Client: The target is 2'-deoxynucleoside 5'-phosphate N-hydrolase 1.

Target sequence: MKAYITCPISHTRERLNLLPEIKKIVEARGIEAFVFKEGGTPEEIFQRDYRELKTSDLLIAEVSERSHGVGIEIGLSYALGLKRILLIERGQYVSKLAEGIPDTILIEYKDSQELKELLDNALK

Starting binder sequence: GDDDDDDEDDEYFARLLRRVARLMWKYLMKQGYPEEYVKRQIRKMAYAAFAAYGYDDPEEFLEEFFAN

Predicted starting complex, target first:
Amino acid sequence: MKAYITCPISHTRERLNLLPEIKKIVEARGIEAFVFKEGGTPEEIFQRDYRELKTSDLLIAEVSERSHGVGIEIGLSYALGLKRILLIERGQYVSKLAEGIPDTILIEYKDSQELKELLDNALK
Amino acid sequence: GDDDDDDEDDEYFARLLRRVARLMWKYLMKQGYPEEYVKRQIRKMAYAAFAAYGYDDPEEFLEEFFAN
Repeated sequence: MKAYITCPISHTRERLNLLPEIKKIVEARGIEAFVFKEGGTPEEIFQRDYRELKTSDLLIAEVSERSHGVGIEIGLSYALGLKRILLIERGQYVSKLAEGIPDTILIEYKDSQELKELLDNALK
Repeated sequence: GDDDDDDEDDEYFARLLRRVARLMWKYLMKQGYPEEYVKRQIRKMAYAAFAAYGYDDPEEFLEEFFAN
């Protein structure tokens, strides 16, 4: 089993700080983890993202901030038949329409400790 | 707010999604997939991407994309 892990990038880069811990939780369950990578030409980015998503079974996406990149990764994941876990911090906006995408689980967390616990439980 | 940034952000998302769809079309057709399969994949991607971004109807986007 392989998971593709992503988050919004903002000027504070706050959500990026979660990715190492998410990766640890995923790998502790024996799941191969790919963390999205920045950089490259648009064609290089598409080919990398498409290849990594195509070989994955699960998208784990932080969605606490509106993000064009995460929205596209969610779109690609549905086209490629992945399951999705969407992580949202309590009090933040998320499109409720995303909950309606088949095979999608939304996890609302209050802090990083709860995120770790809830995500670990969802991966059992 | 009272900003037009939301409208411009929406236009940017549509342009980005169109570029991604074009790359996806090119890549999958080069791999030899049937055209109807590629159309279905792009439709599925657009539907889910619009939902994730907060929009509920990609049909105008898809009509324009496949017409070109």

Consultant: Every structure and every change in binding described here comes from computation, not measurement.

Client: What does L17M do to the starting binder?

Consultant: It is predicted to be neutral. Leu17, in the binder's first helix, rests against the target's Ile72, which methionine only grazes. Elsewhere, binder Met24 gains contact with target Leu76, while binder Ala51 loses target Ile101. Close contact from position 17 seems dispensable, and the starting design remains the parent.

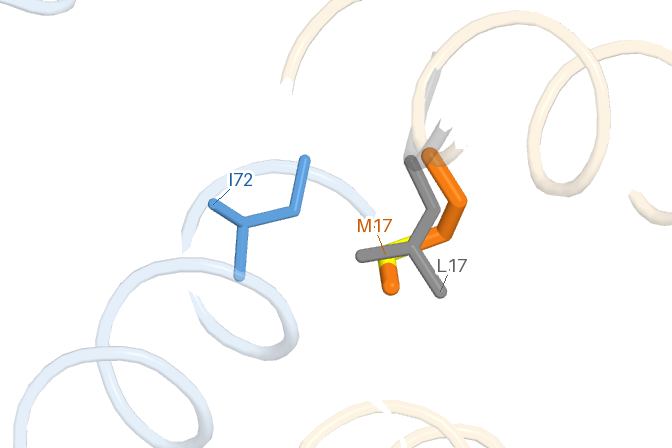
L17M beside target Ile72, with the old side chain in gray, the new one in orange and target residues in blue. These views use one predicted model apiece and draw its polar contacts as dashes; the text counts only contacts that most of the models share.

Client: And F13L, one helical turn earlier?

Consultant: Predicted affinity is about the same, so the parent stays. Phenylalanine lies against the target's His68 and Ile72, whereas leucine keeps only His68. Two hydrogen bonds to the target disappear elsewhere, and binder Leu23, Met24 and Tyr27 add packing. A smaller hydrophobic side chain appears adequate here.

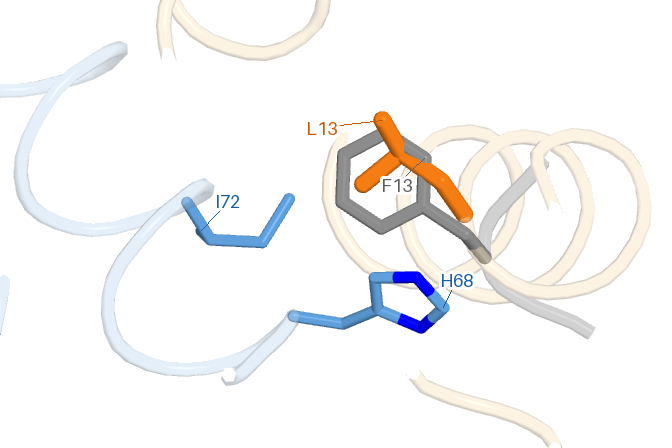
F13L with target His68 and Ile72.

Client: How does Y33F fare?

Consultant: It ranks worse and is dropped. Tyr33, in the loop between the binder's helices, brushes the target's Lys54, while phenylalanine has no lasting contact. The mutation removes only a hydroxyl, so a polar interaction with the lysine may matter, though the original contact is faint.

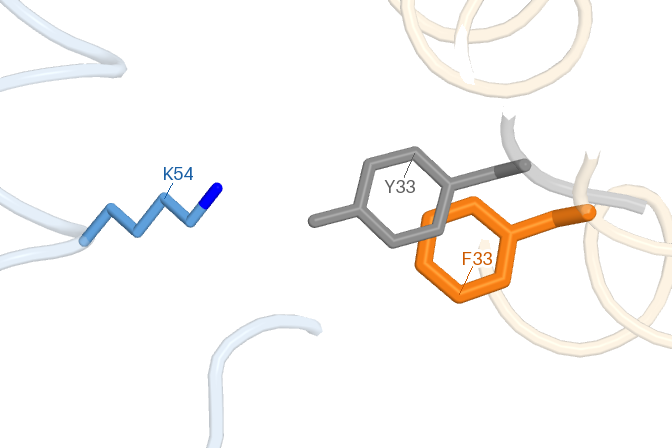
Y33F near target Lys54.

Client: What about M24W, in the first helix?

Consultant: Predicted binding is essentially unchanged. Methionine touches the target's Phe46, and tryptophan extends that to Tyr50, Leu76 and Ala79. There is evidently room for the large ring, but covering more surface brings no clear benefit. The parent keeps Met24.

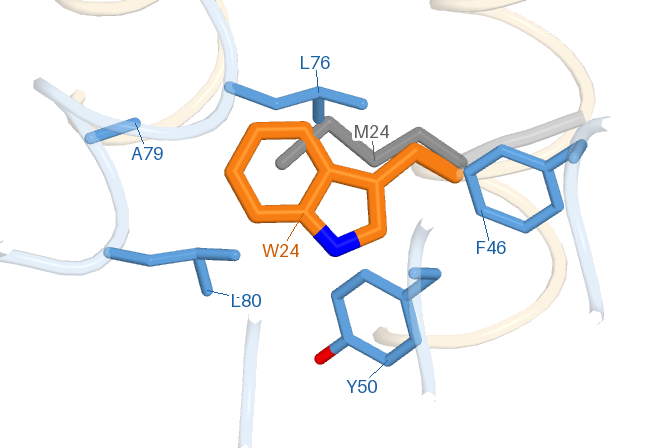
M24W among target Phe46, Tyr50, Leu76, Ala79 and Leu80.

Client: What happens with K26Y?

Consultant: The binder is predicted to bind much more weakly, so Lys26 stays. This first-helix lysine just reaches the target's Glu43, and tyrosine finds no steady partner. Binder Met24 also loses target Phe46, although binder Tyr27 gains target Gln47. Removing a positive charge near a glutamate could hurt, but these contacts hardly explain so large a drop.

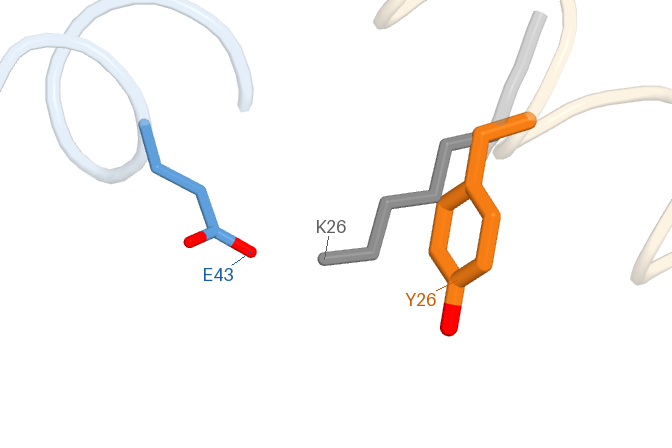
K26Y near target Glu43.

Client: How about L23I?

Consultant: It ranks better and becomes the parent. Leucine, in the first helix, sits against the target's Glu43 and Phe46; isoleucine keeps both and adds Pro42. Binder Asp9 gains a salt bridge to target Arg66, and binder Met24 and Tyr27 reach target Leu76 and Gln47. Branching closer to the backbone may fit this patch more snugly and help seat the helix.

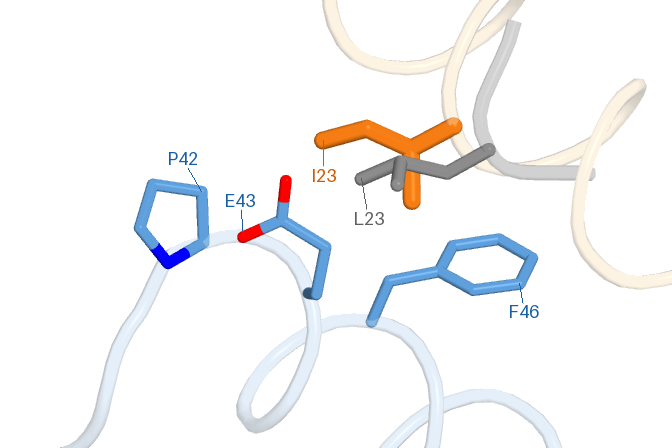
L23I against target Pro42, Glu43 and Phe46.

Client: With Ile23 in place, what does L16A do?

Consultant: It makes little predicted difference and is not kept. In this parent, Leu16 in the first helix meets the target's His68 and Ile72, while alanine retains just His68. Binder Asp9 and Tyr12 lose their contacts with that histidine as well. This part of the helix seems to tolerate a looser fit.

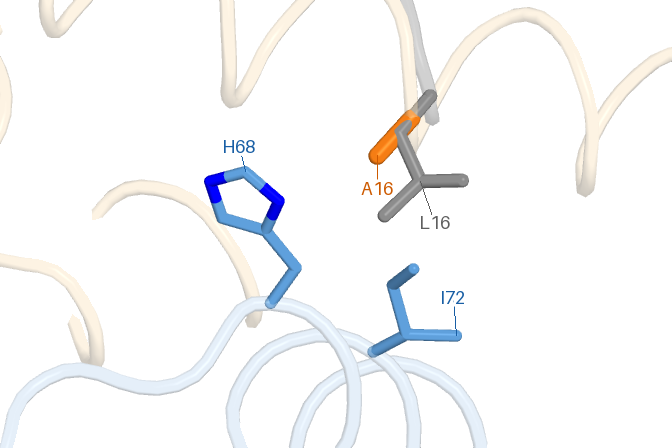
L16A with target His68 and Ile72.

Client: And F13H?

Consultant: The predicted effect is strongly negative, so Phe13 stays. Both rings contact the target's His68, but with histidine, binder Tyr53 loses its hydrogen bonds to target Arg66 and His68. Leucine also cost the His68 bond and was tolerated on the earlier parent, so that loss alone is a poor explanation. More likely, position 13 needs a hydrophobic side chain, and a polar ring is costly to bury.

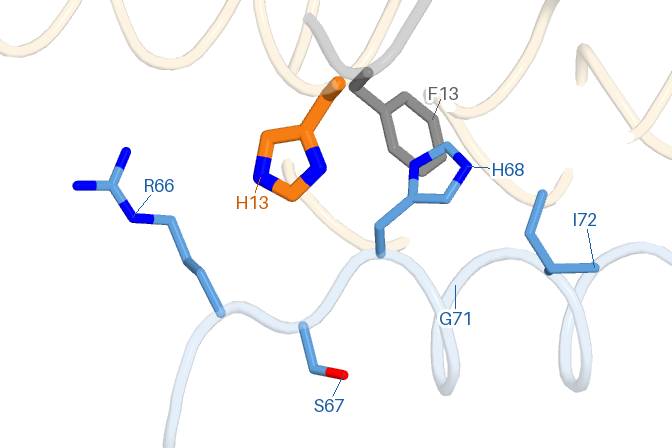
F13H with target Arg66, Ser67, His68, Gly71 and Ile72.

Client: What does A48K do in the binder's second helix?

Consultant: It ranks far worse and is discarded. Alanine nestles against the target's Tyr78. With lysine, no reliable bound arrangement emerges, so there are no new contacts to describe. A long, charged side chain probably cannot fit where a methyl group sits so close to the target.

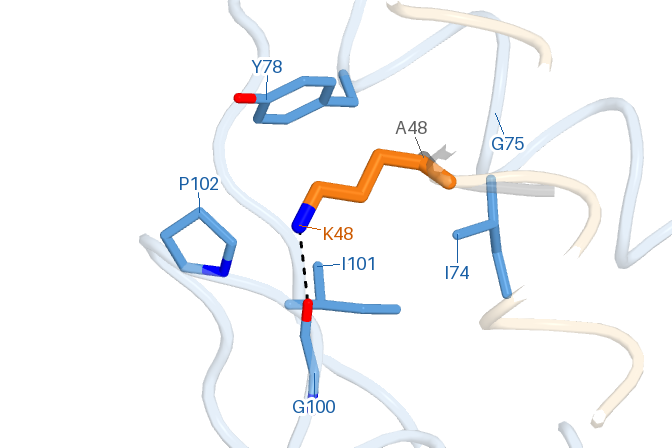
A48K near target Ile74, Gly75, Tyr78, Gly100, Ile101 and Pro102.

Client: And A49L, next door?

Consultant: Predicted affinity is much lower, and Ala49 stays. The alanine lightly touches the target's Gly71 and Gly75, while the leucine variant cannot be placed with confidence. Glycines let another helix approach closely, so the light contact may mark a tight space where leucine would push the helices apart.

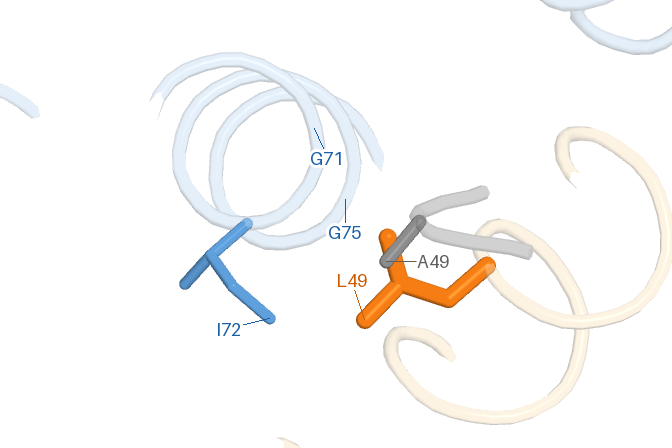
A49L facing target Gly71, Ile72 and Gly75.

Client: What comes of Y53L?

Consultant: It is predicted to be beneficial and joins Ile23 in the parent. Tyrosine, late in the second helix, lies along the target's Arg66, Ser67 and His68 and hydrogen-bonds to His68. Leucine gives up that bond, keeps the backbone hydrogen bond to Arg66, and contacts His68 and Gly71.

Target His68 also loses its bond to binder Asp9, but gains packing and a hydrogen bond from binder Tyr55, while binder Phe13 regains target Ile72. The smaller leucine may let its neighbors settle more favorably around the histidine.

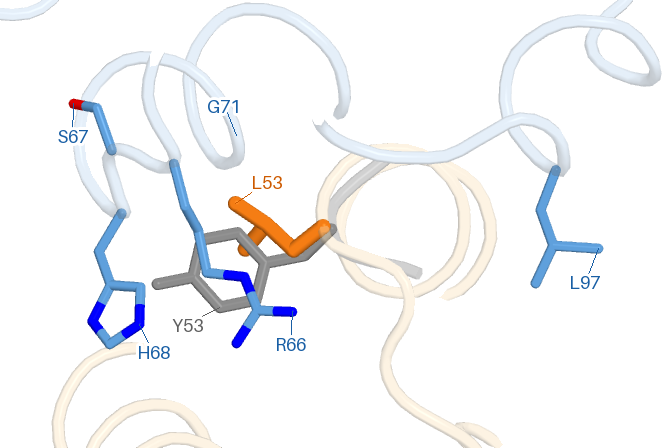
Y53L with target Arg66, Ser67, His68, Gly71 and Leu97.

Client: On that parent, how does D56Y do?

Consultant: It ranks about level and is not adopted. Asp56, in the loop after the second helix, has no persistent target contact in this parent. Tyrosine reaches the target's Leu97, and binder Ala51 gains both Leu97 and a backbone hydrogen bond to target Ala98. These additions may be too peripheral to matter.

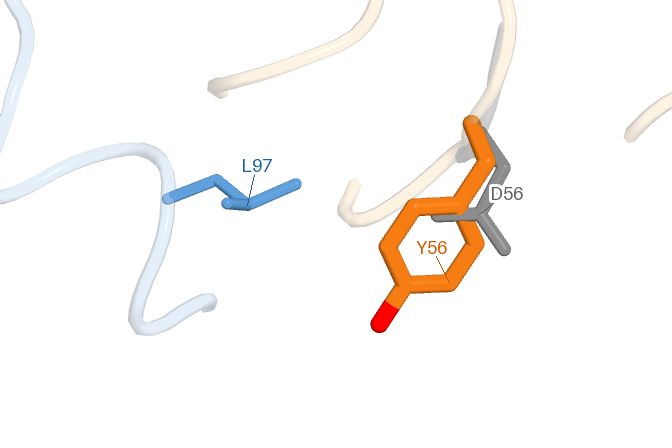
D56Y beside target Leu97.

Client: What about Y47W?

Consultant: The predicted effect is neutral, leaving the parent as it is. Tyr47 in the second helix makes no steady contact, whereas tryptophan spreads across the target's Tyr78, Ile101 and Pro102. Meanwhile the salt bridge from binder Asp9 to target Arg66 disappears, which may offset the new packing.

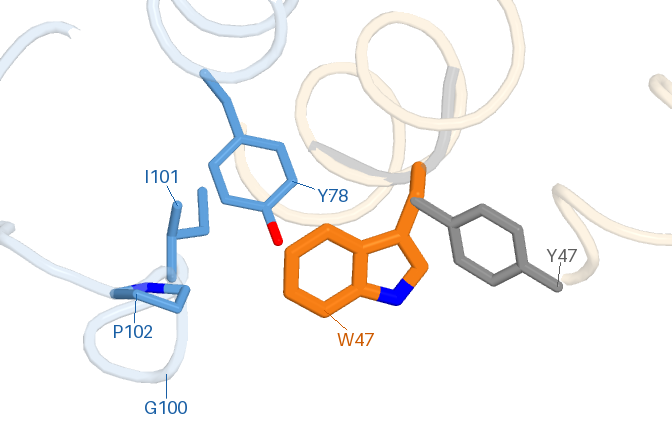
Y47W with target Tyr78, Gly100, Ile101 and Pro102.

Client: How does A52E turn out?

Consultant: This variant is predicted to bind more weakly and is set aside. Ala52, in the second helix, touches the target's Ile74. Glutamate keeps that contact, reaches Val63, and forms hydrogen bonds with Ser95 and, through backbone, Tyr93. Those bonds probably fail to repay the cost of pulling a charge out of water into largely hydrophobic surroundings.

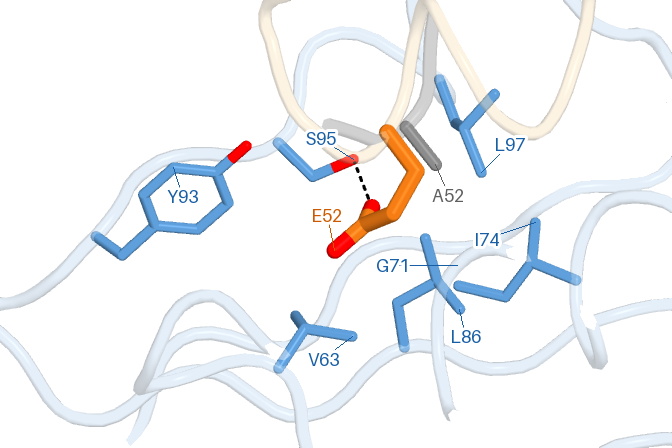
A52E among target Val63, Gly71, Ile74, Leu86, Tyr93, Ser95 and Leu97.

Client: And Q41P?

Consultant: It is predicted to be highly deleterious, so Gln41 stays. Glutamine leans on the target's Ala79 and hydrogen-bonds to its backbone; proline only skims that residue. Binder Phe13, Tyr27 and Leu28 also lose contacts, though Leu17 and Ala51 gain some. Proline lacks the backbone NH that a helix relies on, so it may distort the second helix as well as removing the side-chain bond.

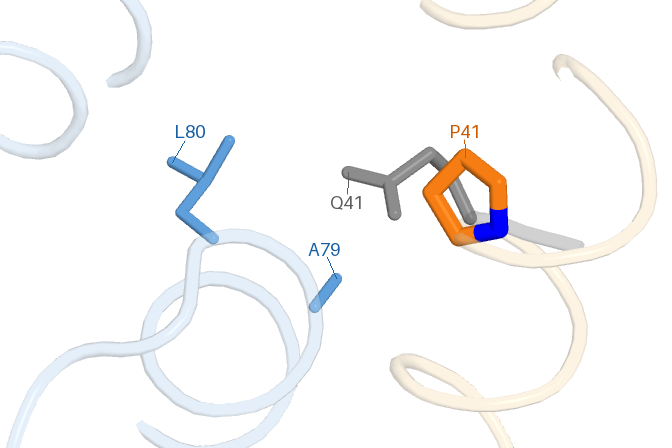
Q41P beside target Ala79 and Leu80.

Client: What does I23E do?

Consultant: Predicted affinity is lower, and the parent keeps Ile23. Glutamate still touches the target's Glu43 and Phe46, but loses Pro42 and puts a negative charge close to Glu43. Binder Tyr27, Leu28 and Tyr33 lose their respective contacts with target Gln47, Tyr50 and Lys54. Repulsion and poorer hydrophobic fit plausibly loosen this end of the first helix.

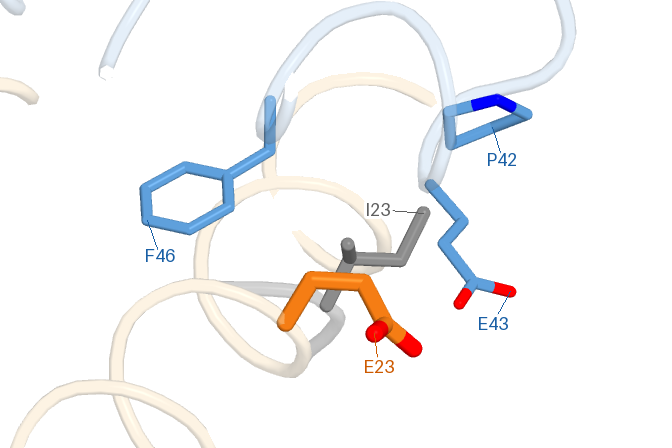
I23E against target Pro42, Glu43 and Phe46.

Client: How about Y12E?

Consultant: The ranking hardly moves, and Tyr12 is retained. Its ring, early in the first helix, rests on the target's His68, which glutamate scarcely reaches. The ring seems to contribute little, and this position is probably exposed enough to accept a charge.

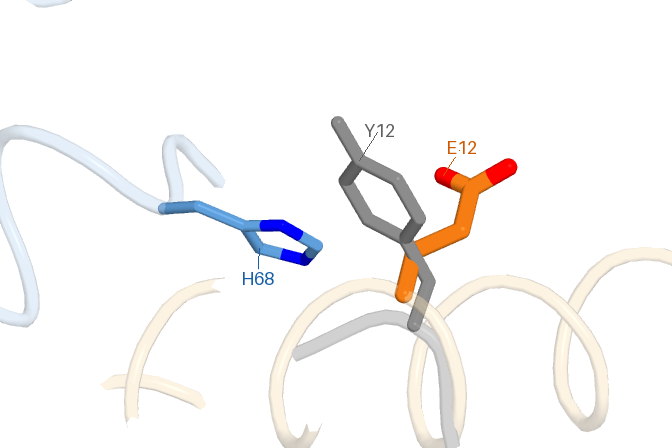
Y12E beside target His68.

Client: What is the effect of Y37T?

Consultant: It is predicted to be neutral and is not carried forward. Tyr37, in the second helix, has a glancing contact with the target's Tyr50 that threonine lacks. Binder Gln41 switches its hydrogen bond from the backbone of target Ala79 to Tyr50. That suggests the glutamine can change partners at little cost.

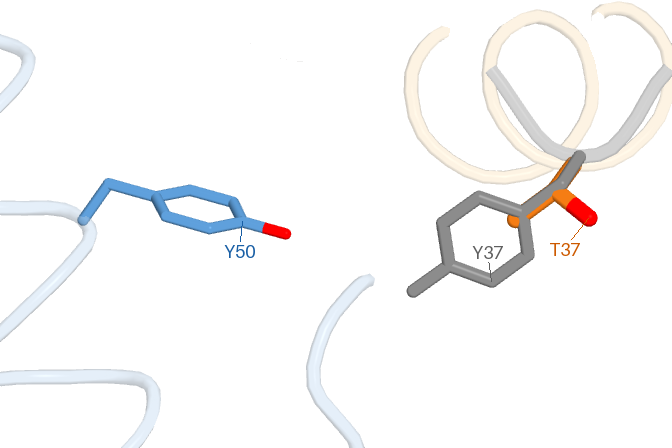
Y37T near target Tyr50.

Client: And A51T?

Consultant: It ranks much like the parent, which stands. Alanine and threonine both contact the target's Ile101. This second-helix position apparently has room for a slightly larger, more polar side chain, without gaining from it.

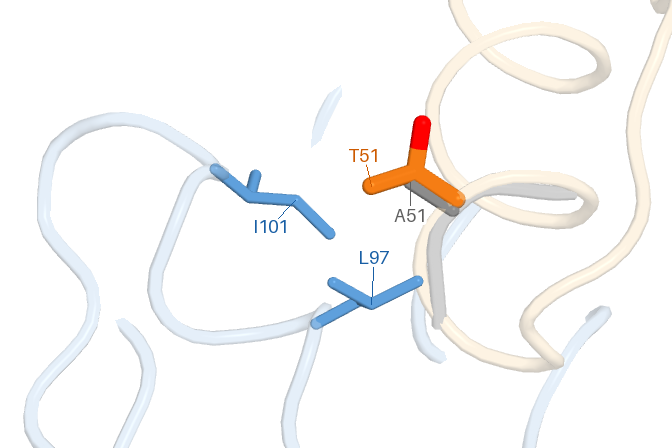
A51T with target Leu97 and Ile101.

Client: Which design is best overall?

Consultant: The one carrying L23I+Y53L. It ranks far better than the start, and its interface is predicted with confidence.

Final binder sequence: GDDDDDDEDDEYFARLLRRVARIMWKYLMKQGYPEEYVKRQIRKMAYAAFAALGYDDPEEFLEEFFAN

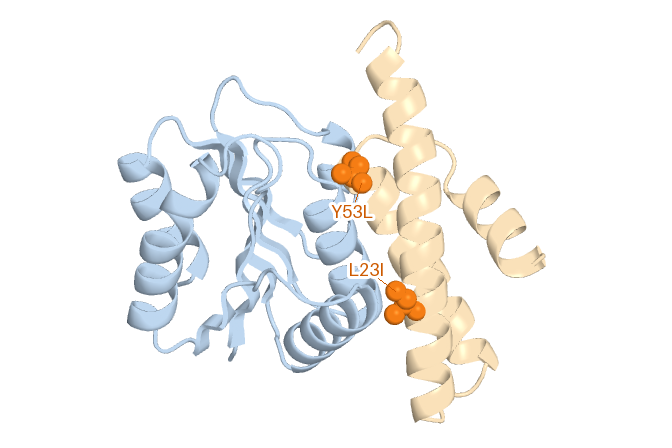
The final complex, with the target in pale blue, the binder in pale orange and the side chains that differ from the start as orange spheres.

Client: What does this target want from a binder?

Consultant: The predictions favor two helices with well-fitted hydrophobic faces. On the first, binder Phe13, Val20, Ile23, Met24, Tyr27 and Leu28 cover the target's His68, Ile72, Pro42, Phe46, Leu76 and Tyr50. Position 13 favors a hydrophobic residue such as phenylalanine or leucine, and position 23 does best with isoleucine among those tried.

On the second helix, binder Lys44 and Met45 meet target Tyr78, Ala79, Gly75 and Leu76. The predictions favor keeping alanine at binder positions 48, 49 and 52, close to the target's helix from Gly71 to Tyr78. They prefer leucine to tyrosine at 53, with binder Tyr55 hydrogen-bonding to target His68. Binder Lys26, Tyr33 and Gln41 are polar residues worth retaining.

They disfavor bulk at binder positions 48 and 49, histidine at 13, negative charge at 23 or 52, and proline at 41. Larger aromatics at 24, 47 and 56 add contacts without a clear predicted gain, so fit and suitable chemistry appear to count for more than the area covered.